User: A phenylalanine sits on a helix among polar neighbours at this site on a type II toxin-antitoxin system RelE/ParE family toxin from Mammaliicoccus sciuri. How does an antibody Fv engage it?

The target sequence: MRVYIEIVNKDLEKIRKSNSSTRNSVFGHISYLEGAGTEVRRPKADKVEKDIWELRPKKYRILYTYINNEAYLLVVFKKSGNKIPTKELELARKRLETLK

The starting Fv: VH: EVQLQQSGPELVQPGASVKISCKTSGYNFKLHVRHWVKQSHGKSLEWIGGILQLFNRTSYKQSFKDKATLTVDKSSSTAYMELNSLTSEDSAVYYCATINFEYWGQGTLVTVSA VL: DILLTQSPAILSVSPGERVSFSCRASQSVFSFLHWFQQRINGSPRLLIEYASKLRSGIPSRFSGSGSGTDFTLTINSVESEDIADYYCQQYYSPTLTFGSGTKLEIK

This is the structural model for those sequences.
């Protein structure tokens, strides 16, 4: 499945400069999404709400959506607890609406 | 069918500016003009910059930061690239392309006369 | 900037032969690499996305492989219509770069 990363390039740039373990985990999960498409499974991915999914790499979370058999990364943020921060979900919803 | 239609060839004098247009026939995010690329005669492709106007982002390759200005007119679905202070080194074919380089314009030849 | 080195600069092969194009990145781009074909007087055409995914409508004789720093585009059985320049392009970095290109000649 084609995965679009351009929306989150600024956040990914920070990760590109991080240690190799974190970088490989994050970009490895993006590759996992490309290969698995809609057949993603825990613990690597999970559904968050209608039209918003998450990838679960080391130290980070990636919110994304599926549109017409393609995946769009919407938000990348550093995990700081068990819950997705409200502001990150709101940003993901706003960006999703922009894509429609 | 997706079509990116670029403005026609330009013959200009050194020191002048040109503004190249690129119109898309579509509304959706995939069809928005995202990238501009330079190709000098018989040479490789060079990325100039990209614009993601819906997310308030414009980025340039460092060597083009003071040469090119990328804008979008959403109401007409037209992207623009302005090249300033032209020299003979700016003579090239210029392409626009969509987000994944899936669709390309036909190219615009810019010739800067000696 | 991530440098993409394509080798050789020119490939000259007979029709029906298998040919491989090499692209090497100055640092890992994972699989964030495209391959393009550009025929004379034409615009670039996306052949392979994400290192190995053949775009719809591209002949199955084209394939891509590799990850990290070393990538290969392969044509299993070259046809006369394949005369073109071939470019790799990385999109891992927000500053996008293209390779120097490889010209394919049929003889």
């Amino acid at each position: 499945m084609r995965v679009y990363i351009e929306i989150v390039n600024k956040d990914l740039e920070k990760i590109r400069k991080s240690n190799s373990s974190t970088r490989n985990s994050v970009f490895g999960h993006i590759s996992y999404l490309e290969g698995a498409g809609t057949e993603v499974r825990r613990p690597k991915a999970d559904k968050v709400e209608k039209d918003i999914w998450e990838l679960r790499p080391k130290k980070y979370r990636i919110l994304y959506t599926y549109i017409n058999n393609e995946a769009y990364l919407l938000v990348v943020f550093k995990k700081s607890g068990n819950k997705i921060p409200t502001k990150e979900l709101e940003l993901a919803r706003k960006r999703l609406e922009t894509l429609k | 069918e997706v079509q990116l239609q670029q403005s026609g060839p330009e013959l200009v004098q050194p020191g002048a500016s040109v503004k190249i247009s690129c119109k898309t026939s579509g509304y959706n995010f995939k069809l928005h003009v995202r990238h501009w690329v330079k190709q000098s005669h018989g040479k490789s492709l060079e990325w100039i910059g990209g614009i993601l106007q819906l997310f308030n982002r414009t980025s340039y390759k460092q060597s083009f930061k003071d040469k090119a200005t990328l804008t979008v007119d959403k109401s007409s679905s037209t992207a623009y690239m302005e090249l300033n202070s032209l020299t003979s080194e700016d003579s090239a074919v210029y392409y626009c392309a969509t987000i994944n380089f899936e669709y390309w314009g036909q190219g615009t030849l810019v010739t800067v006369s000696a | 900037d991530i440098l993409l080195t394509q080798s050789p600069a020119i490939l000259s092969v007979s029709p029906g032969e298998r040919v491989s194009f090499s692209c090497r990145a100055s640092q890992s781009v994972f699989s964030f690499l495209h391959w393009f074909q550009q025929r004379i007087n034409g615009s670039p055409r996306l052949l392979i996305e994400y290192a190995s995914k053949l775009r719809s409508g591209i002949p199955s004789r084209f394939s891509g492989s590799g990850s990290g720093t070393d990538f290969t585009l392969t044509i299993n059985s070259v046809e006369s219509e394949d005369i073109a320049d071939y470019y790799c392009q990385q999109y891992y970095s927000p500053t996008l770069t293209f390779g120097s290109g490889t010209k394919l000649e049929i003889k």

Advisor: Every structure and outcome here is computed rather than measured. Numbering runs sequentially along each chain. That phenylalanine, target F27, meets light-chain F30, F32 and Y92. The heavy chain covers the target's N-terminal loop, including R2, Y4, E6 and I7, and reaches its C-terminal helix. Each step mutates the parent sequence, the best design so far.

User: What does E to D at position 102 of the heavy chain do?

Advisor: It ranks about the same, so the parent sequence stays. The shorter acid still forms a salt bridge with target R2. Elsewhere, heavy-chain F29 leaves target Y72 and L99, and heavy-chain K30 loses its salt bridge to target E70, at no evident cost.

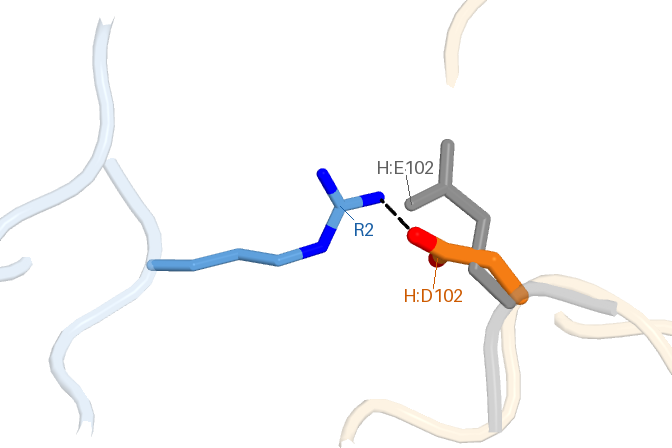
Heavy-chain E to D at position 102 near target R2, with the old binder laid onto the new pose, the old side chain gray, the new orange and target residues blue. The close-ups each come from a single predicted structure, whose polar contacts are dashed; the text follows the consensus of the predictions, so the two can differ.

User: And heavy-chain N to E at position 100?

Advisor: That is predicted to impair binding severely and is dropped. Like the asparagine, the glutamate rests on target Y4, and it adds contact with target R2. However, it brings a negative charge close to target E6, so repulsion is the likely problem.

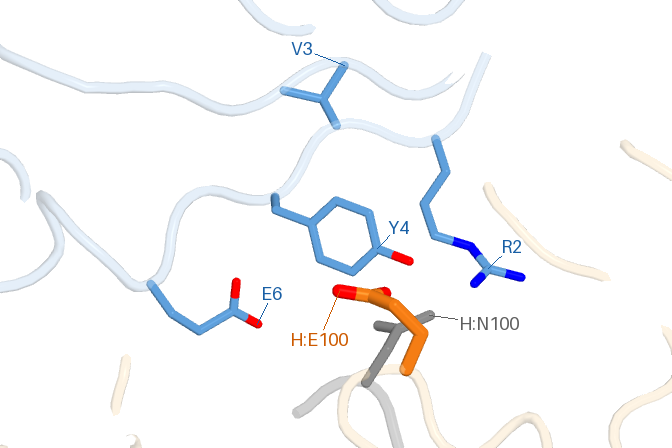
Heavy-chain N to E at position 100, with target R2, V3, Y4 and E6.

User: What about heavy-chain L to I at position 52?

Advisor: The ranking hardly moves, and leucine stays. The side chain trades contact with target I7 for target E6, suggesting that either aliphatic shape fits beside this loop.

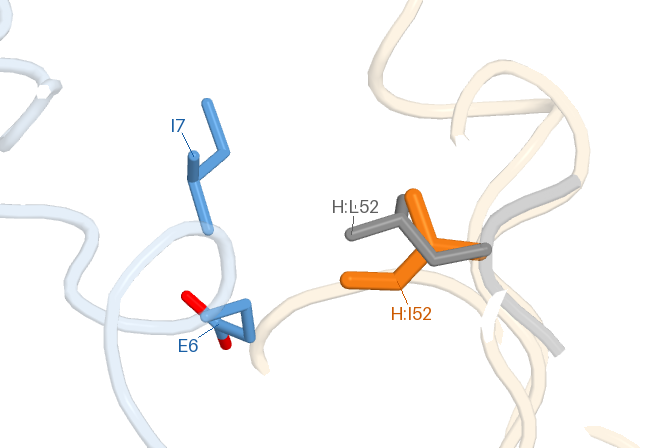
Heavy-chain L to I at position 52, with target E6 and I7.

User: How does light-chain Y to R at position 92 fare?

Advisor: It ranks far worse and is discarded. The tyrosine lies against target R16 and F27, with a backbone hydrogen bond to that arginine. The mutant cannot be placed reliably, so its contacts are unknown, but replacing a ring with a positive charge beside target R16 is plausibly unfavorable.

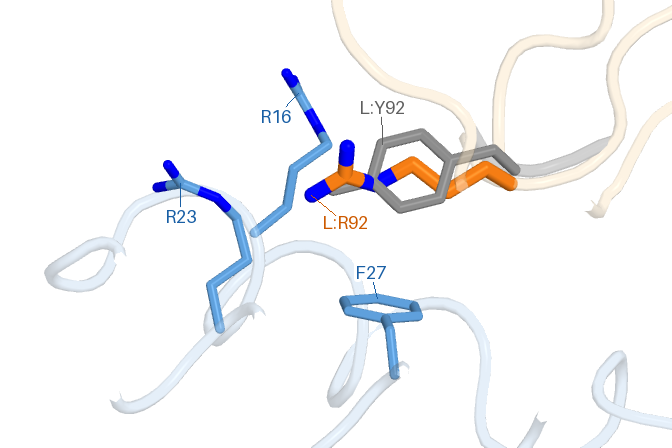
Light-chain Y to R at position 92, with target R16, R23 and F27.

User: Suppose the heavy chain takes both K to L at position 30 and L to I at position 52?

Advisor: The pair is predicted to bind more weakly and is not kept. The lysine touches target E70 and forms a salt bridge with it, whereas leucine finds no lasting partner. The isoleucine again shifts from target I7 to E6. Since that mutation is neutral alone, suspicion falls on position 30, though the first step loses the same salt bridge without penalty.

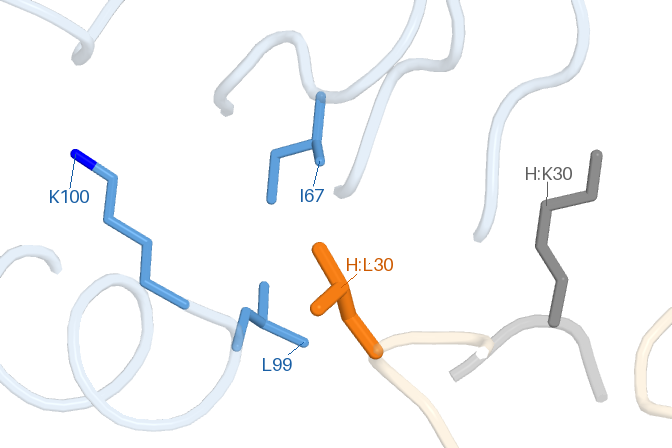
Heavy-chain K to L at position 30, with target I67, L99 and K100 and the old binder laid onto the new pose.

User: What happens with light-chain F to W at position 30?

Advisor: Predicted binding is essentially unchanged, and the parent sequence stands. The larger ring keeps target N24 and F27 while exchanging target R23 for G28, so there appears to be room for another aromatic.

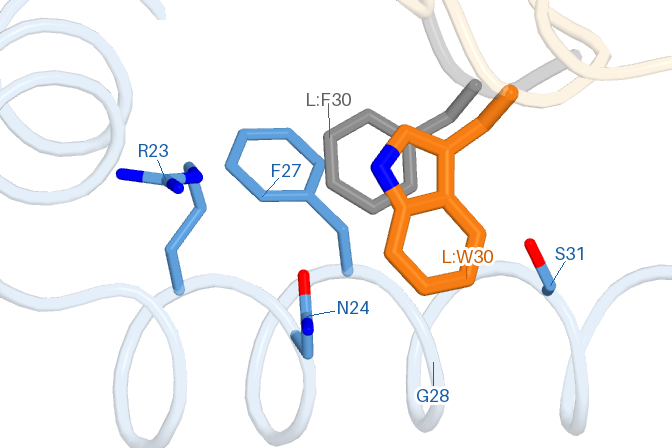
Light-chain F to W at position 30, with target R23, N24, F27 and G28.

User: And light-chain F to Y at position 30 together with S to N at position 31?

Advisor: This step is predicted to improve binding, and both mutations enter the parent sequence. The tyrosine preserves the ring's packing against target R23, N24 and F27 and adds hydrogen bonds to the first two. The asparagine just grazes target S31, where the serine has no stable contact. The new hydrogen bonds may explain the gain, but neither mutation is tested alone.

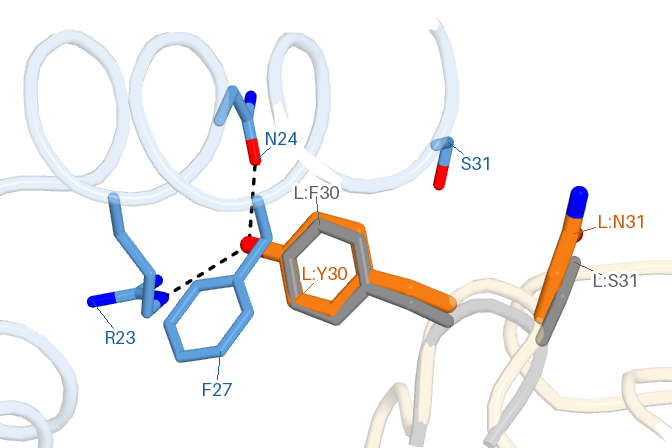
Light-chain F to Y at position 30 and S to N at position 31, with target R23, N24, F27 and S31.

User: What follows from light-chain Y to R at position 30?

Advisor: It ranks far lower, so tyrosine stays. Arginine still hydrogen-bonds to target N24 and touches target F27, but it no longer packs against that asparagine and loses target R23 entirely. A flat, neutral ring probably suits this helix better than a flexible cation near another arginine.

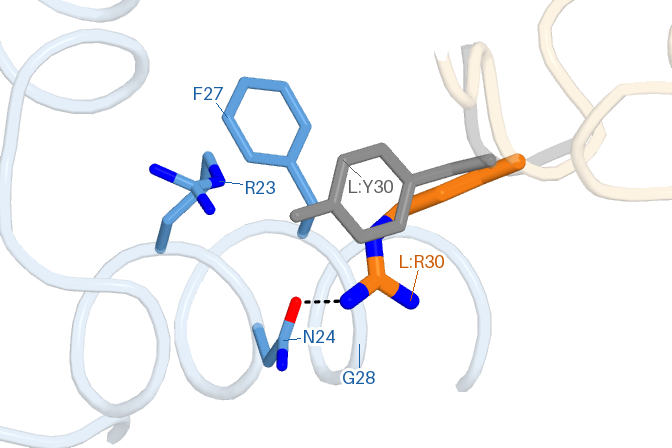
Light-chain Y to R at position 30, with target R23, N24, F27 and G28.

User: How about heavy-chain L to G at position 52?

Advisor: This mutation is predicted to destabilize the complex greatly and is left behind. Leucine leans on target I7, while glycine holds no contact, and several other contacts rearrange. Since isoleucine is tolerated, the position seems to need bulk, either to fill space or to restrain its loop.

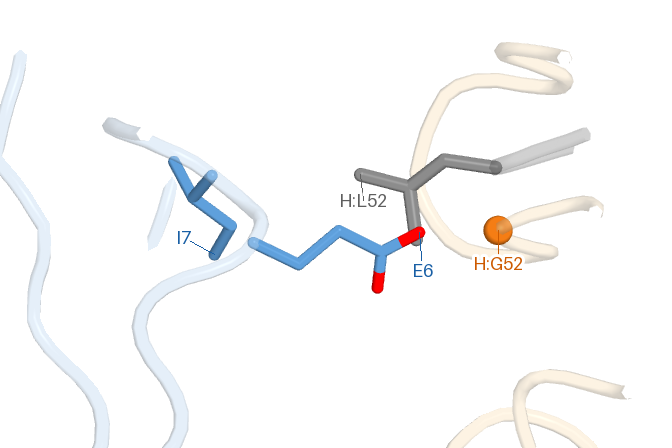
Heavy-chain L to G at position 52, with target E6 and I7.

User: And light-chain Y to E at position 30?

Advisor: The mutant is predicted to bind far more weakly and is rejected. No trustworthy pose shows what replaces the tyrosine's contacts with target R23, N24 and F27. An acid might seem a natural partner for that arginine, but both charges fare badly here, which points to the missing ring.

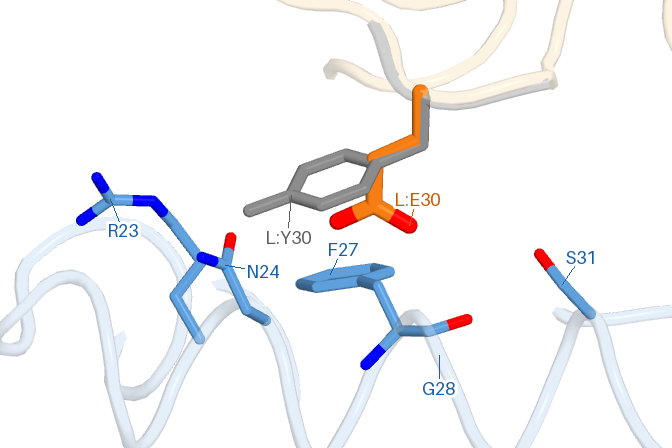
Light-chain Y to E at position 30, laid onto the earlier design's pose, with target R23, N24 and F27.

User: What does light-chain R to Y at position 55 do?

Advisor: It ranks higher and becomes the parent sequence. The arginine sits near target R2, another positive charge, while the tyrosine makes no persistent target contact. Relief of repulsion is therefore a likely reason. Contacts also shift elsewhere, with heavy-chain N100 gaining a hydrogen bond to target Y4.

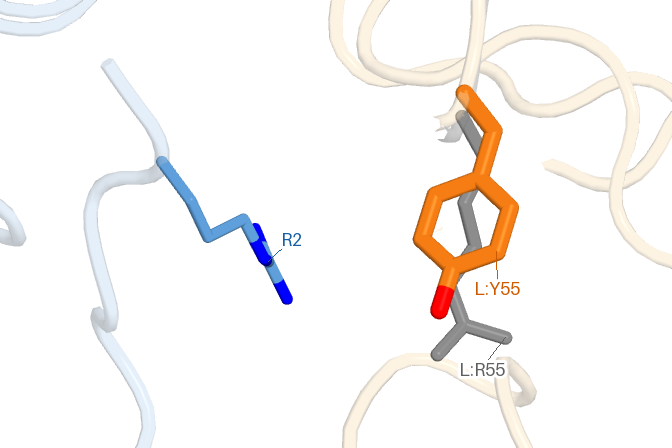
Light-chain R to Y at position 55, with target R2.

User: What about light-chain Y to T at position 91?

Advisor: It is predicted to stabilize the complex and is carried forward. The tyrosine's hydrogen bond to target E34 disappears, and threonine only brushes target I5. However, light-chain K53 now lies against target E34 and hydrogen-bonds to its backbone, while light-chain Y50 moves its hydrogen bond from the backbone of target M1 to that of V3. The smaller residue may let these neighbours settle better.

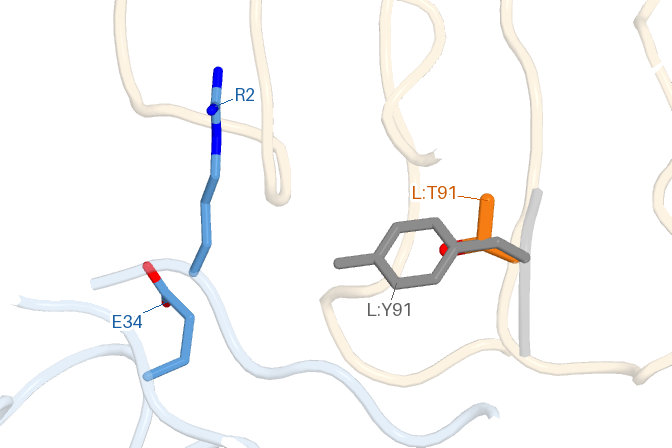
Light-chain Y to T at position 91, with target R2 and E34.

User: How does heavy-chain F to W at position 55 combine with light-chain Y to K at position 30?

Advisor: Together they rank far worse, and neither is kept. In the parent sequence, the phenylalanine nestles among target I7, R95, T98 and L99, and the tyrosine covers target R23, N24 and F27. The mutant has no dependable pose. Lysine fits the pattern of charges faring badly at light-chain position 30, so the tryptophan cannot be judged separately.

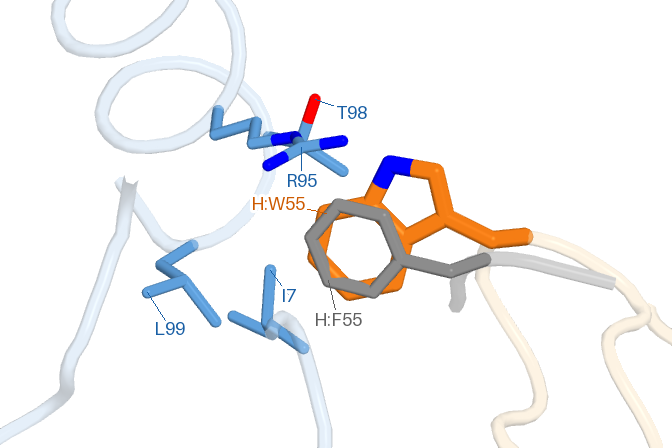
Heavy-chain F to W at position 55, with target I7, R95, T98 and L99.

User: And heavy-chain N to F at position 100?

Advisor: It ranks about level, so asparagine remains. The ring keeps contact with target R2 and Y4 and reaches target V3 and E70, but gives up the hydrogen bond to target Y4. These changes may cancel. Tolerance of this bulk also suggests that glutamate's problem here is charge.

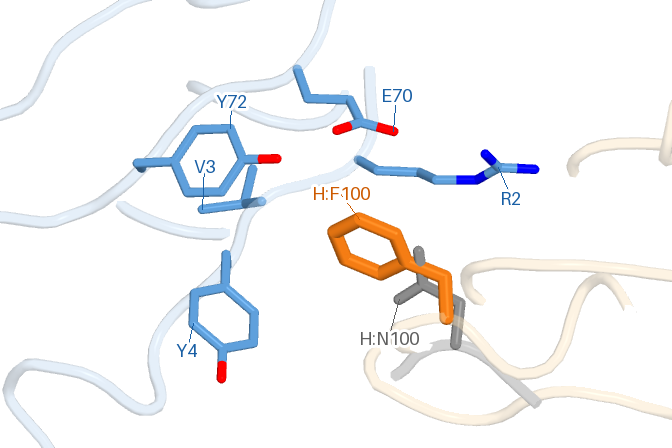
Heavy-chain N to F at position 100, with target R2, V3, Y4 and E70.

User: What comes of light-chain F to M at position 32?

Advisor: Little changes in predicted binding, and the parent sequence holds. Phenylalanine contacts target I30 and methionine contacts target I5, apparently a fair exchange of hydrophobic partners.

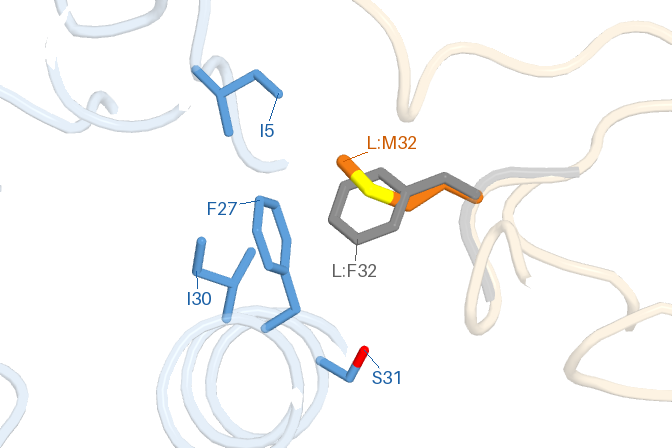
Light-chain F to M at position 32, with target I5, F27 and I30.

User: How about light-chain N to H at position 31?

Advisor: That is predicted to impair binding and is set aside. In the current parent sequence, the asparagine hydrogen-bonds to target S31 and E34, while histidine merely skims that serine. Light-chain K53 also loses its salt bridge to target E34. The compact amide probably fits this polar network better.

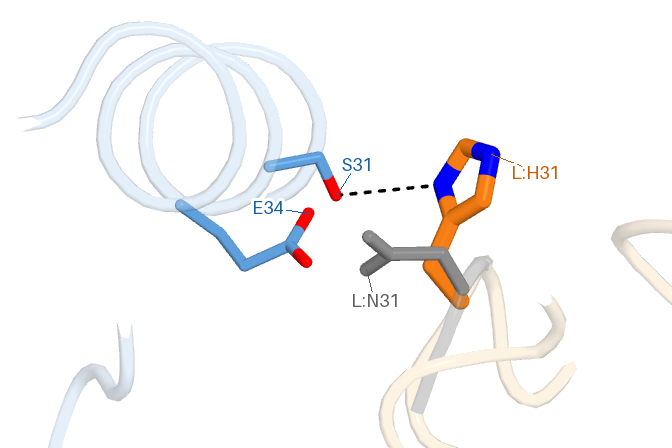
Light-chain N to H at position 31, with target S31 and E34.

User: And light-chain F to P at position 32?

Advisor: It ranks lower, so phenylalanine stays. Proline gives up target I30 for a glancing contact with target E34, and light-chain N31 and K53 each lose a hydrogen bond. Unlike methionine, proline probably cannot reach the hydrophobic patch, and it may distort the loop.

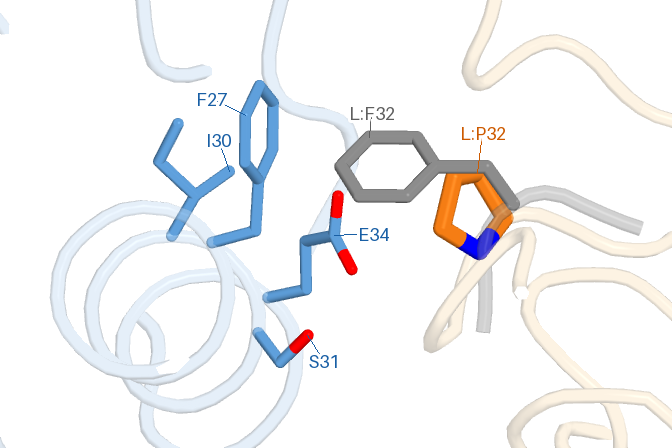
Light-chain F to P at position 32, with target F27, I30, S31 and E34.

User: Which design ranks best overall?

Advisor: It is the one with light-chain F to Y at position 30, S to N at position 31, R to Y at position 55 and Y to T at position 91. It ranks far better than the start, and its interface is predicted with confidence.

Its sequence: VH: EVQLQQSGPELVQPGASVKISCKTSGYNFKLHVRHWVKQSHGKSLEWIGGILQLFNRTSYKQSFKDKATLTVDKSSSTAYMELNSLTSEDSAVYYCATINFEYWGQGTLVTVSA VL: DILLTQSPAILSVSPGERVSFSCRASQSVYNFLHWFQQRINGSPRLLIEYASKLYSGIPSRFSGSGSGTDFTLTINSVESEDIADYYCQQTYSPTLTFGSGTKLEIK

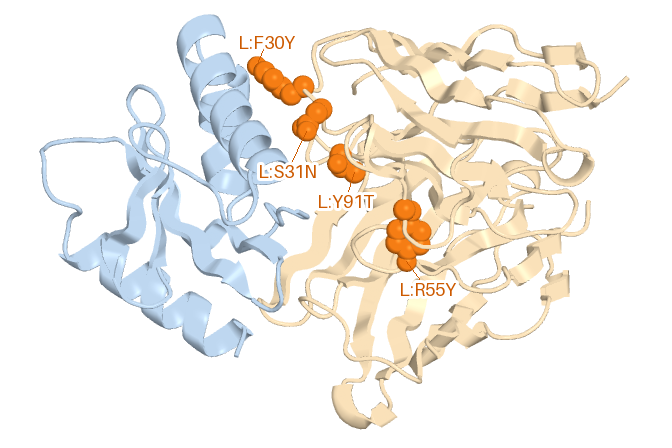
The whole final complex, with the target pale blue, the binder pale orange and side chains that differ from the start as orange spheres.

User: What does this target want from a binder?

Advisor: Around target F27, the predictions favor aromatic rings at light-chain positions 30 and 92, with tyrosine at both in the best design. They also favor asparagine at light-chain position 31 to bond with target S31 and E34, and phenylalanine or methionine at light-chain position 32. Threonine is preferred to tyrosine at light-chain position 91, perhaps helping light-chain K53 engage target E34.

Along the target's N-terminal loop, they favor aliphatic bulk at heavy-chain position 52 and an uncharged residue at heavy-chain position 100. Heavy-chain F55 bridges that loop and the target's C-terminal helix, while heavy-chain E102 and light-chain E49 pair with target R2.

The predictions disfavor like charges near target R2 or E6, charged replacements for the rings around target F27, glycine at heavy-chain position 52, histidine at light-chain position 31 and proline at light-chain position 32.